Biochemist: Which surface of the target does this binder cover? The target is phosphoribosyl-AMP cyclohydrolase from Actinomycetes, and the design is a 71-residue minibinder.

Target sequence: MSNELTLETIGDVLERAQFGTDGLLPAIIQQWDTNEVLMLGYMNAEALTRTLTEGRVTFYSRSRQELWRKGDTSGHRQYVRTAALDCDRDALLVGVEQVGPACHTGAHSCFEVDPLVPHQGFSDE

Starting binder: SNAVLTPTQRRVHEEIVRIAAKNLKAAKKSKKALKQAYKKADQLEKKAKKYDIDKALIIVNILRKKLDALQ

The predicted pose of the binder on its target:
Amino acid sequence: MSNELTLETIGDVLERAQFGTDGLLPAIIQQWDTNEVLMLGYMNAEALTRTLTEGRVTFYSRSRQELWRKGDTSGHRQYVRTAALDCDRDALLVGVEQVGPACHTGAHSCFEVDPLVPHQGFSDE
Amino acid sequence: SNAVLTPTQRRVHEEIVRIAAKNLKAAKKSKKALKQAYKKADQLEKKAKKYDIDKALIIVNILRKKLDALQ
């Protein structure tokens, strides 16, 4: 028995995923065992395919017009543990085992870098 | 690239996926079927290009990689 994704499964995912008009799908990267949100990246169809089949996260950069596999330069690899499309299939959630910091700034999560201070209360009016 | 497939493109994509999977399964059983699967991959590539379906080209490339692993 093989744990590899079949061609049918890959084809179905590529058909069902709702890529934006720019050909990109947002991907939320989450630490697999703590659920800490690490970063948001974007994937075209090739990046999504590589992410689902290679066991490592690959993104697509519009500004550089290229694929980039997370950690190839820095060593801060993201090993895929889980993946799911959201209910509208227009976003991907990837549970990863993160090697080192996820953010290029050196922070474990990119969302530590620039915290905002929202109002901590609510009004029902 | 094809962010959203037309109904015709979707049907052709699904057909390419089915044919690719069938030929990969057959290729695991004999060298003759392996050679036929490479020929089919070439045909599927031409079809994906004819209908302008980038997602289908991805499937054909995966088929070829899996065939290469069987040699």
């Amino acid at each position: 028995m093989s744990n590899e994704l079949t061609l049918e499964t890959i084809g179905d995912v590529l058909e069902r995923a709702q890529f934006g008009t720019d050909g990109l799908l947002p991907a939320i990267i989450q630490q697999w065992d703590t659920n800490e949100v690490l970063m948001l990246g974007y994937m075209n169809a090739e990046a999504l395919t590589r992410t689902l089949t290679e066991g490592r996260v690959t993104f697509y950069s519009r500004s550089r017009q290229e694929l980039w596999r997370k950690g190839d330069t820095s060593g801060h690899r993201q090993y895929v543990r889980t993946a799911a499309l959201d209910c509208d299939r227009d976003a991907l959630l990837v549970g990863v085992e993160q090697v080192g910091p996820a953010c290029h700034t050196g922070a474990h999560s990119c969302f530590e870098v620039d915290p905002l201070v929202p109002h901590q209360g609510f009004s029902d009016e | 690239s094809n962010a959203v497939l037309t109904p015709t493109q979707r049907r052709v994509h699904e057909e390419i996926v089915r044919i690719a999977a069938k030929n990969l399964k057959a290729a695991k059983k004999s060298k003759k079927a392996l050679k036929q699967a490479y020929k089919k991959a070439d045909q599927l590539e031409k079809k994906a290009k004819k209908y302008d379906i980038d997602k289908a080209l991805i499937i054909v490339n995966i088929l070829r990689k899996k065939l290469d692993a069987l040699q």

Structural biologist: The binder's first and third helices lie against the target's N-terminal helix, from Glu4 to Glu15. The site extends to the following loop, around Phe19, and to another target helix carrying Ala45, Glu46 and Thr49. All the structures are computed, and each outcome comes from comparing modelled interfaces, with nothing measured. Each variant is judged against the baseline, meaning the best design so far.

Biochemist: Does A20L reduce the binder's predicted affinity for the target?

Structural biologist: Yes, it reduces it sharply. Ala20, on the binder's first helix, only grazes target Leu7, and with leucine there the binder has no reliable placement. I infer that the space beside Leu7 has room for a methyl group and little more.

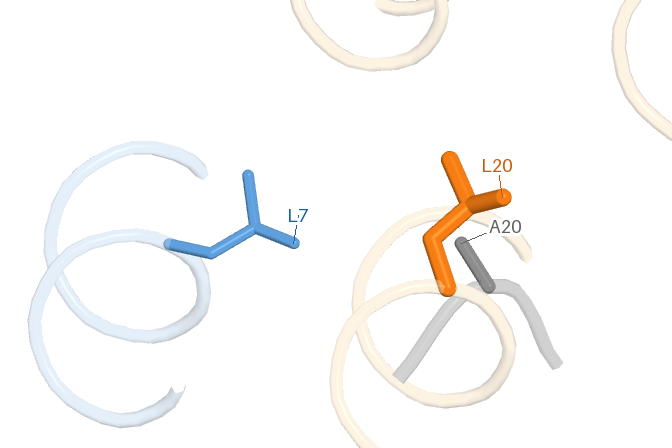
The A20L swap beside target Leu7, with the old side chain in gray, the new one in orange and the target in blue. Only one of the repeated predictions is pictured each time, with dashes for its possible hydrogen bonds; the discussion ignores those that don't recur across predictions.

Biochemist: How does V17E change affinity for the target?

Structural biologist: It is predicted to lower it greatly. Val17, also on the binder's first helix, rests against target Glu8, whereas the variant finds no convincing position. Replacing a compact nonpolar group with a carboxylate next to another carboxylate plausibly spoils the fit and adds repulsion.

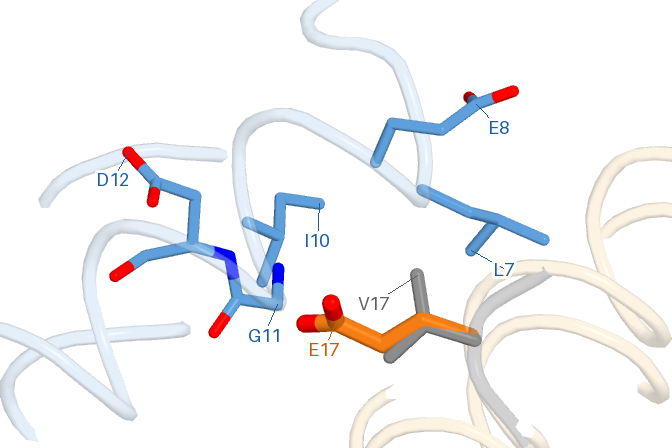
V17E laid onto the earlier design's pose, with target Leu7, Glu8, Ile10, Gly11 and Asp12.

Biochemist: Would H13T leave the modelled binding any different from the baseline's?

Structural biologist: Yes, it is predicted to be weaker. His13 on the binder's first helix makes a hydrogen bond to the backbone of target Gly11. Threonine can form hydrogen bonds too, but may be too short to reach. The variant's placement is too uncertain to confirm that.

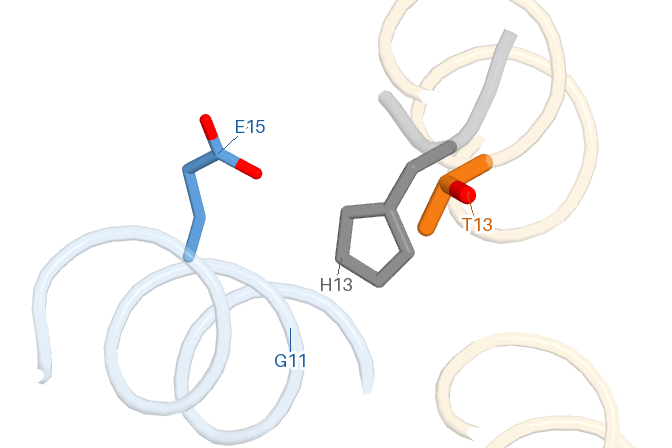
H13T with target Gly11 and Glu15.

Biochemist: Evaluate A3Q: is it expected to be a better binder, a worse one, or equivalent?

Structural biologist: A much worse one, by prediction. Ala3 sits in the binder's N-terminal loop and touches target Thr21. With glutamine, no dependable complex emerges. The longer side chain may crowd the target's loop, though so modest a contact hardly explains so large an effect.

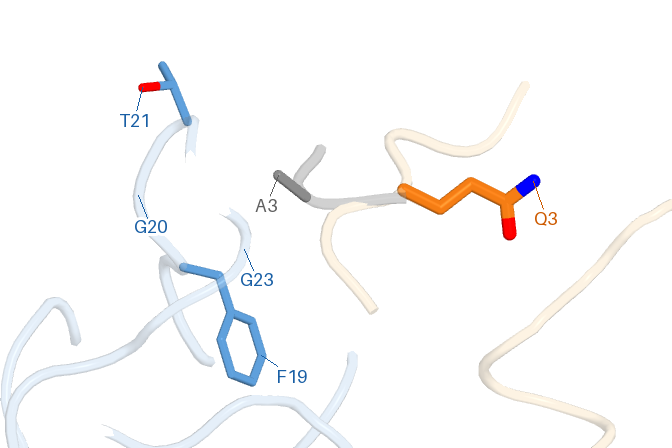
A3Q near target Phe19, Gly20, Thr21 and Gly23.

Biochemist: A colleague expects the A3M variant to bind more poorly than the baseline. What is your opinion?

Structural biologist: The prediction agrees, by a wide margin. Binder Ala3 lies against target Thr21, while methionine leaves the docking unresolved. Since a polar and a nonpolar replacement both fare badly, size seems a likelier cause than polarity.

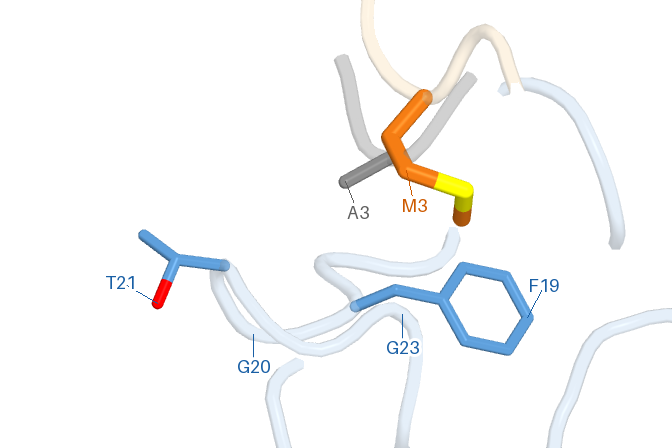
A3M near target Phe19, Gly20, Thr21 and Gly23.

Biochemist: Does I62L reduce the computed affinity?

Structural biologist: No, it raises it. On the binder's third helix, Ile62 nestles against target Leu7, Ile10 and Thr49. Leucine keeps Leu7 and Ile10 but meets Thr53 in place of Thr49. The side chains are equal in size, so the gain probably reflects shape: leucine branches farther from the backbone, and it also suits a helix better. I62L joins the baseline.

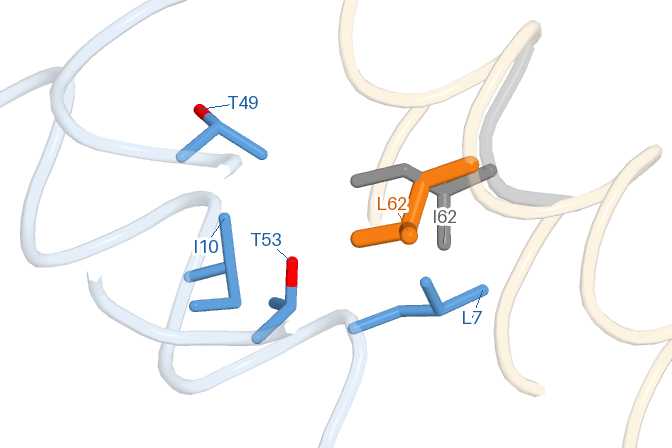
I62L among target Leu7, Ile10, Thr49 and Thr53.

Biochemist: On that baseline, how does A20V change affinity?

Structural biologist: The predicted affinity falls steeply. Binder Ala20 just brushes target Leu7, and valine gives no trustworthy arrangement of the complex. Valine is smaller than the leucine tried earlier, which suggests that even a little extra bulk is too much here.

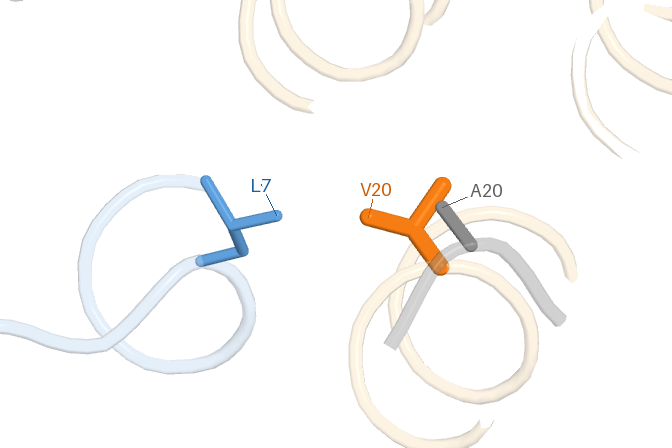
A20V beside target Leu7.

Biochemist: Would the R10L variant be expected to bind any differently from the baseline?

Structural biologist: Yes, far more weakly in the prediction. Arg10 on the binder's first helix lies against target Glu15, and with leucine the binder cannot be placed with confidence. A long, positively charged side chain probably suits this acidic neighbor in a way that a hydrocarbon cannot.

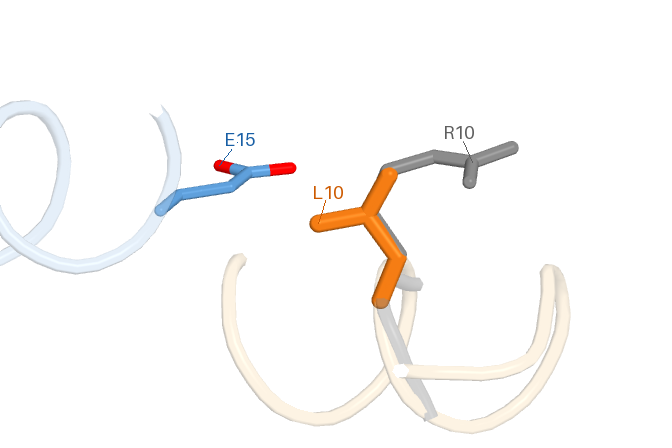
R10L laid onto the earlier design's pose, with target Glu15.

Biochemist: How would you rate K66F: better, worse or equivalent?

Structural biologist: A far better binder, as modelled. Lys66 on the binder's third helix forms a salt bridge with target Glu4 and touches Leu7. Phenylalanine gives up that bridge and lies across target Asn3, Thr6 and Leu7. Meanwhile, binder Leu24 gains contact with target Asn3 and Glu4, and binder Lys28 now forms a salt bridge with Glu4. The broad ring seems to help seat the start of the target's helix against both binder helices. K66F is carried forward with I62L.

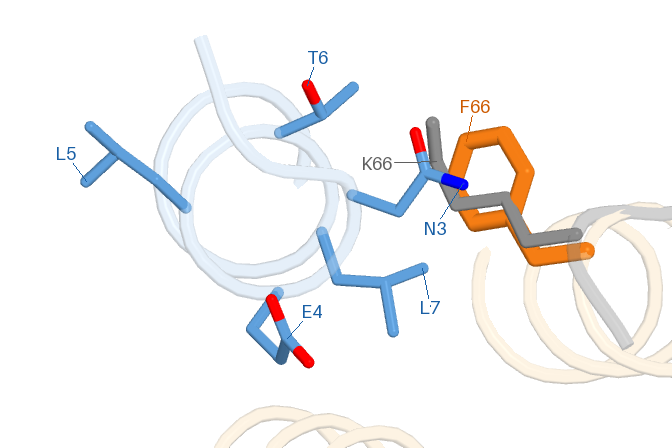
K66F with target Asn3, Glu4, Leu5, Thr6 and Leu7.

Biochemist: Is it true, as my colleague expects, that the L62S variant binds more poorly than this baseline?

Structural biologist: Yes, it is predicted to bind much more poorly. Binder Leu62 fits against target Leu7, Ile10 and Thr53, but the serine variant has no well-defined binding position. A small polar side chain presumably leaves that largely hydrophobic patch unfilled.

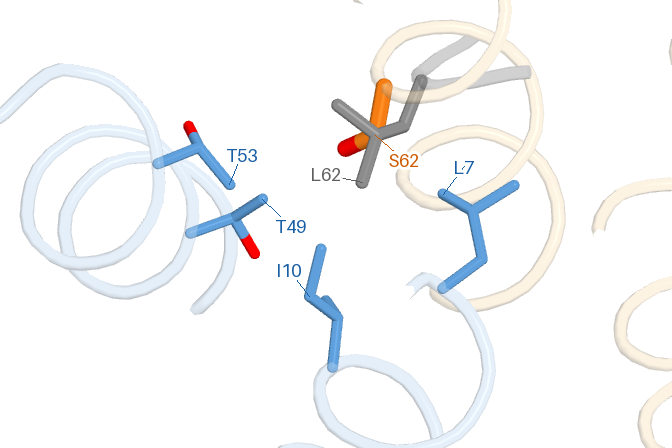
L62S among target Leu7, Ile10, Thr49 and Thr53.

Biochemist: Does F66I reduce the predicted affinity?

Structural biologist: Yes, greatly. Where binder Phe66 spans target Asn3, Thr6 and Leu7, isoleucine reaches only Leu7, and binder Leu24 loses touch with target Glu4. Hydrophobicity alone appears insufficient, so the ring's reach and flat face probably matter.

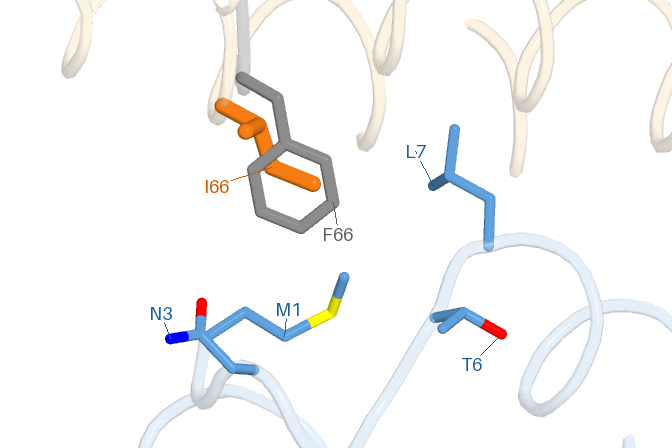
F66I with target Met1, Asn3, Thr6 and Leu7.

Biochemist: And how does F66N change affinity?

Structural biologist: It is expected to lower it a great deal. Asparagine loses the ring's contacts with target Asn3 and Thr6 and scarcely reaches Leu7. Binder Leu24 also parts from target Asn3 and Glu4, and binder Lys28 loses its salt bridge to Glu4. These are the contacts that arrive with phenylalanine, which supports the idea that the ring organizes this end of the interface.

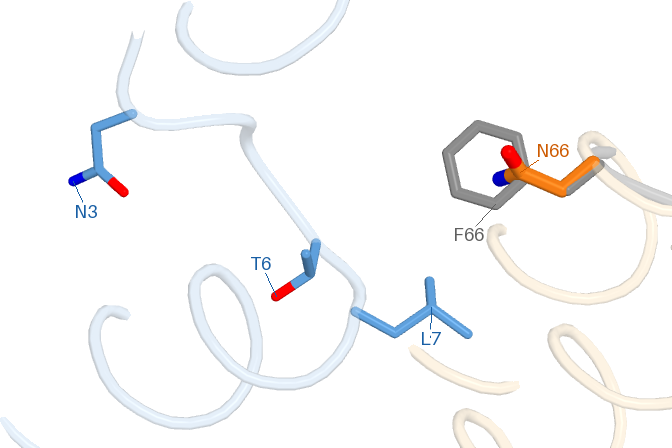
F66N with target Asn3, Thr6 and Leu7.

Biochemist: Would E14R make the design bind any differently from the baseline?

Structural biologist: Yes, it is predicted to bind more strongly. Glu14 on the binder's first helix touches target Glu15, putting like charges close together. Arginine keeps the contact and forms a salt bridge, so the likely gain comes from turning repulsion into attraction. The baseline now carries E14R, I62L and K66F.

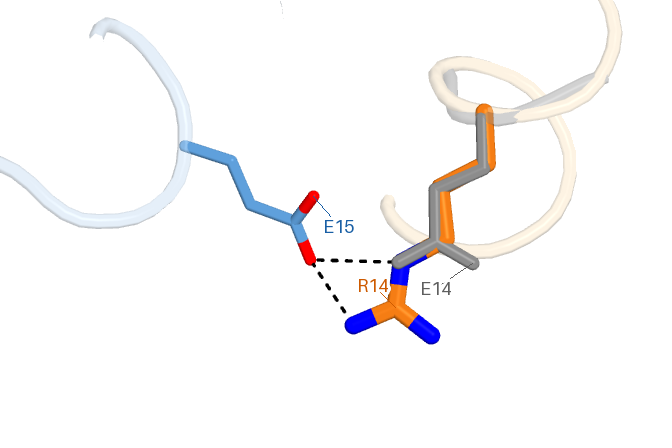
E14R beside target Glu15.

Biochemist: Evaluate V17H: better binder, worse binder, or equivalent?

Structural biologist: Much worse, according to the prediction. Binder Val17 sits against target Glu8 and Gly11. Histidine keeps those contacts and adds hydrogen bonds to the backbone of target Leu7 and Glu8. However, binder Arg10 loses its salt bridge to target Glu15, binder His13 its hydrogen bond to target Gly11, and binder Ala21 its contact with target Glu4. Taken with V17E, this suggests that larger, polar side chains disturb the close fit of the helices, even when they make bonds of their own.

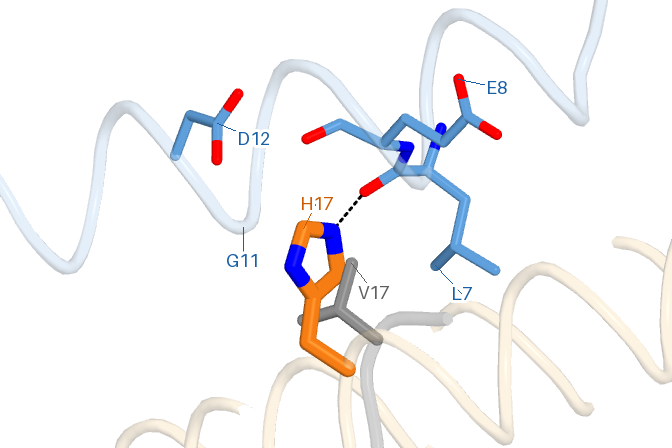
V17H with target Leu7, Glu8, Gly11 and Asp12.

Biochemist: My colleague expects the L62Q variant to bind more poorly than the baseline. Do you agree?

Structural biologist: Yes, the computed binding is far weaker. Like binder Leu62, glutamine touches target Leu7 and Thr53, but it loses Ile10. Binder Lys65 also ends up near target Arg50, another positive charge. As with serine, a polar group seems poorly suited to this patch, even with a longer reach.

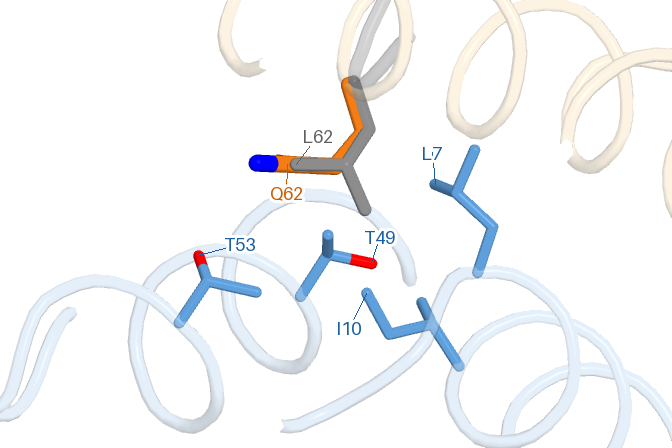
L62Q among target Leu7, Ile10, Thr49 and Thr53.

Biochemist: Does S1N reduce the predicted affinity?

Structural biologist: No, it leaves it about the same. Neither serine nor asparagine at the tip of the binder's N-terminal loop makes a lasting contact with the target. The baseline keeps Ser1.

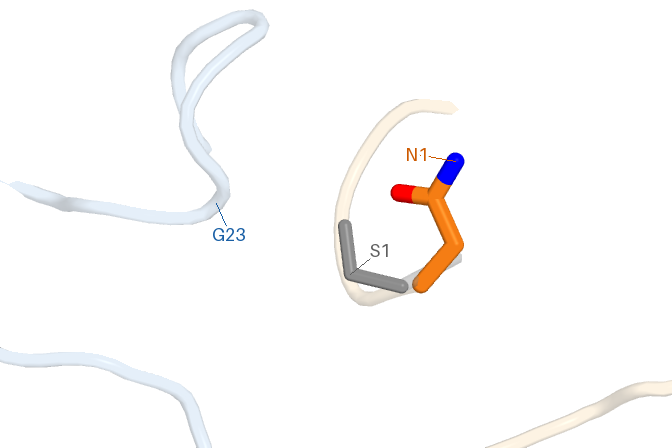
S1N with target Gly23.

Biochemist: Which design comes out best overall?

Structural biologist: The one carrying E14R, I62L and K66F. It is predicted to bind far better than the starting design, and its interface is modelled with confidence.

Final binder: SNAVLTPTQRRVHREIVRIAAKNLKAAKKSKKALKQAYKKADQLEKKAKKYDIDKALIIVNLLRKFLDALQ

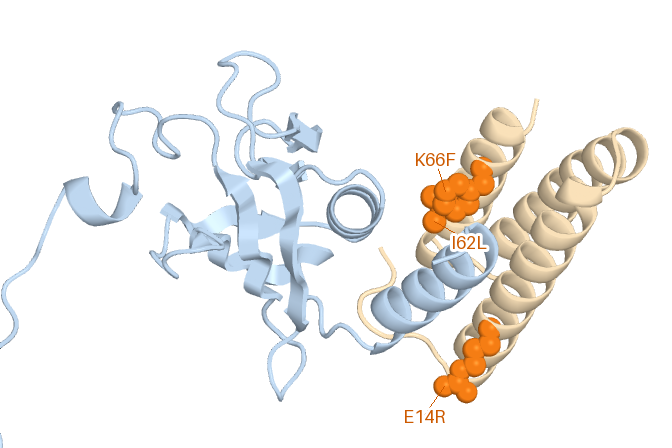
The whole final complex, with the target in pale blue, the binder in pale orange and the side chains changed by E14R, I62L and K66F as orange spheres.

Biochemist: So what does this target want from a binder?

Structural biologist: The predictions favor hydrophobic cover for target Leu7, Ile10 and Leu14, supplied by binder Leu24, Ile58, Ile59, Leu62 and Leu63. Of the side chains tried, leucine does best at binder position 62 and the aromatic phenylalanine at 66. Around that core, they favor positive charges facing the target's glutamates: binder Arg10 and Arg14 at Glu15, Lys28 at Glu4, and Lys65 at Glu54. Binder His13 and Lys55 add hydrogen bonds to the backbone of target Gly11 and Leu14, respectively. Several of these positions are never varied, so their roles rest on modelled contacts alone.

The predictions also favor keeping the binder's compact Val17, Ala20 and Ala3, although Ala3 is not among the final contacts. They weigh against extra bulk at those sites, polar side chains at 62, an acid at 14, and giving up the arginine at 10, the histidine at 13 or the ring at 66.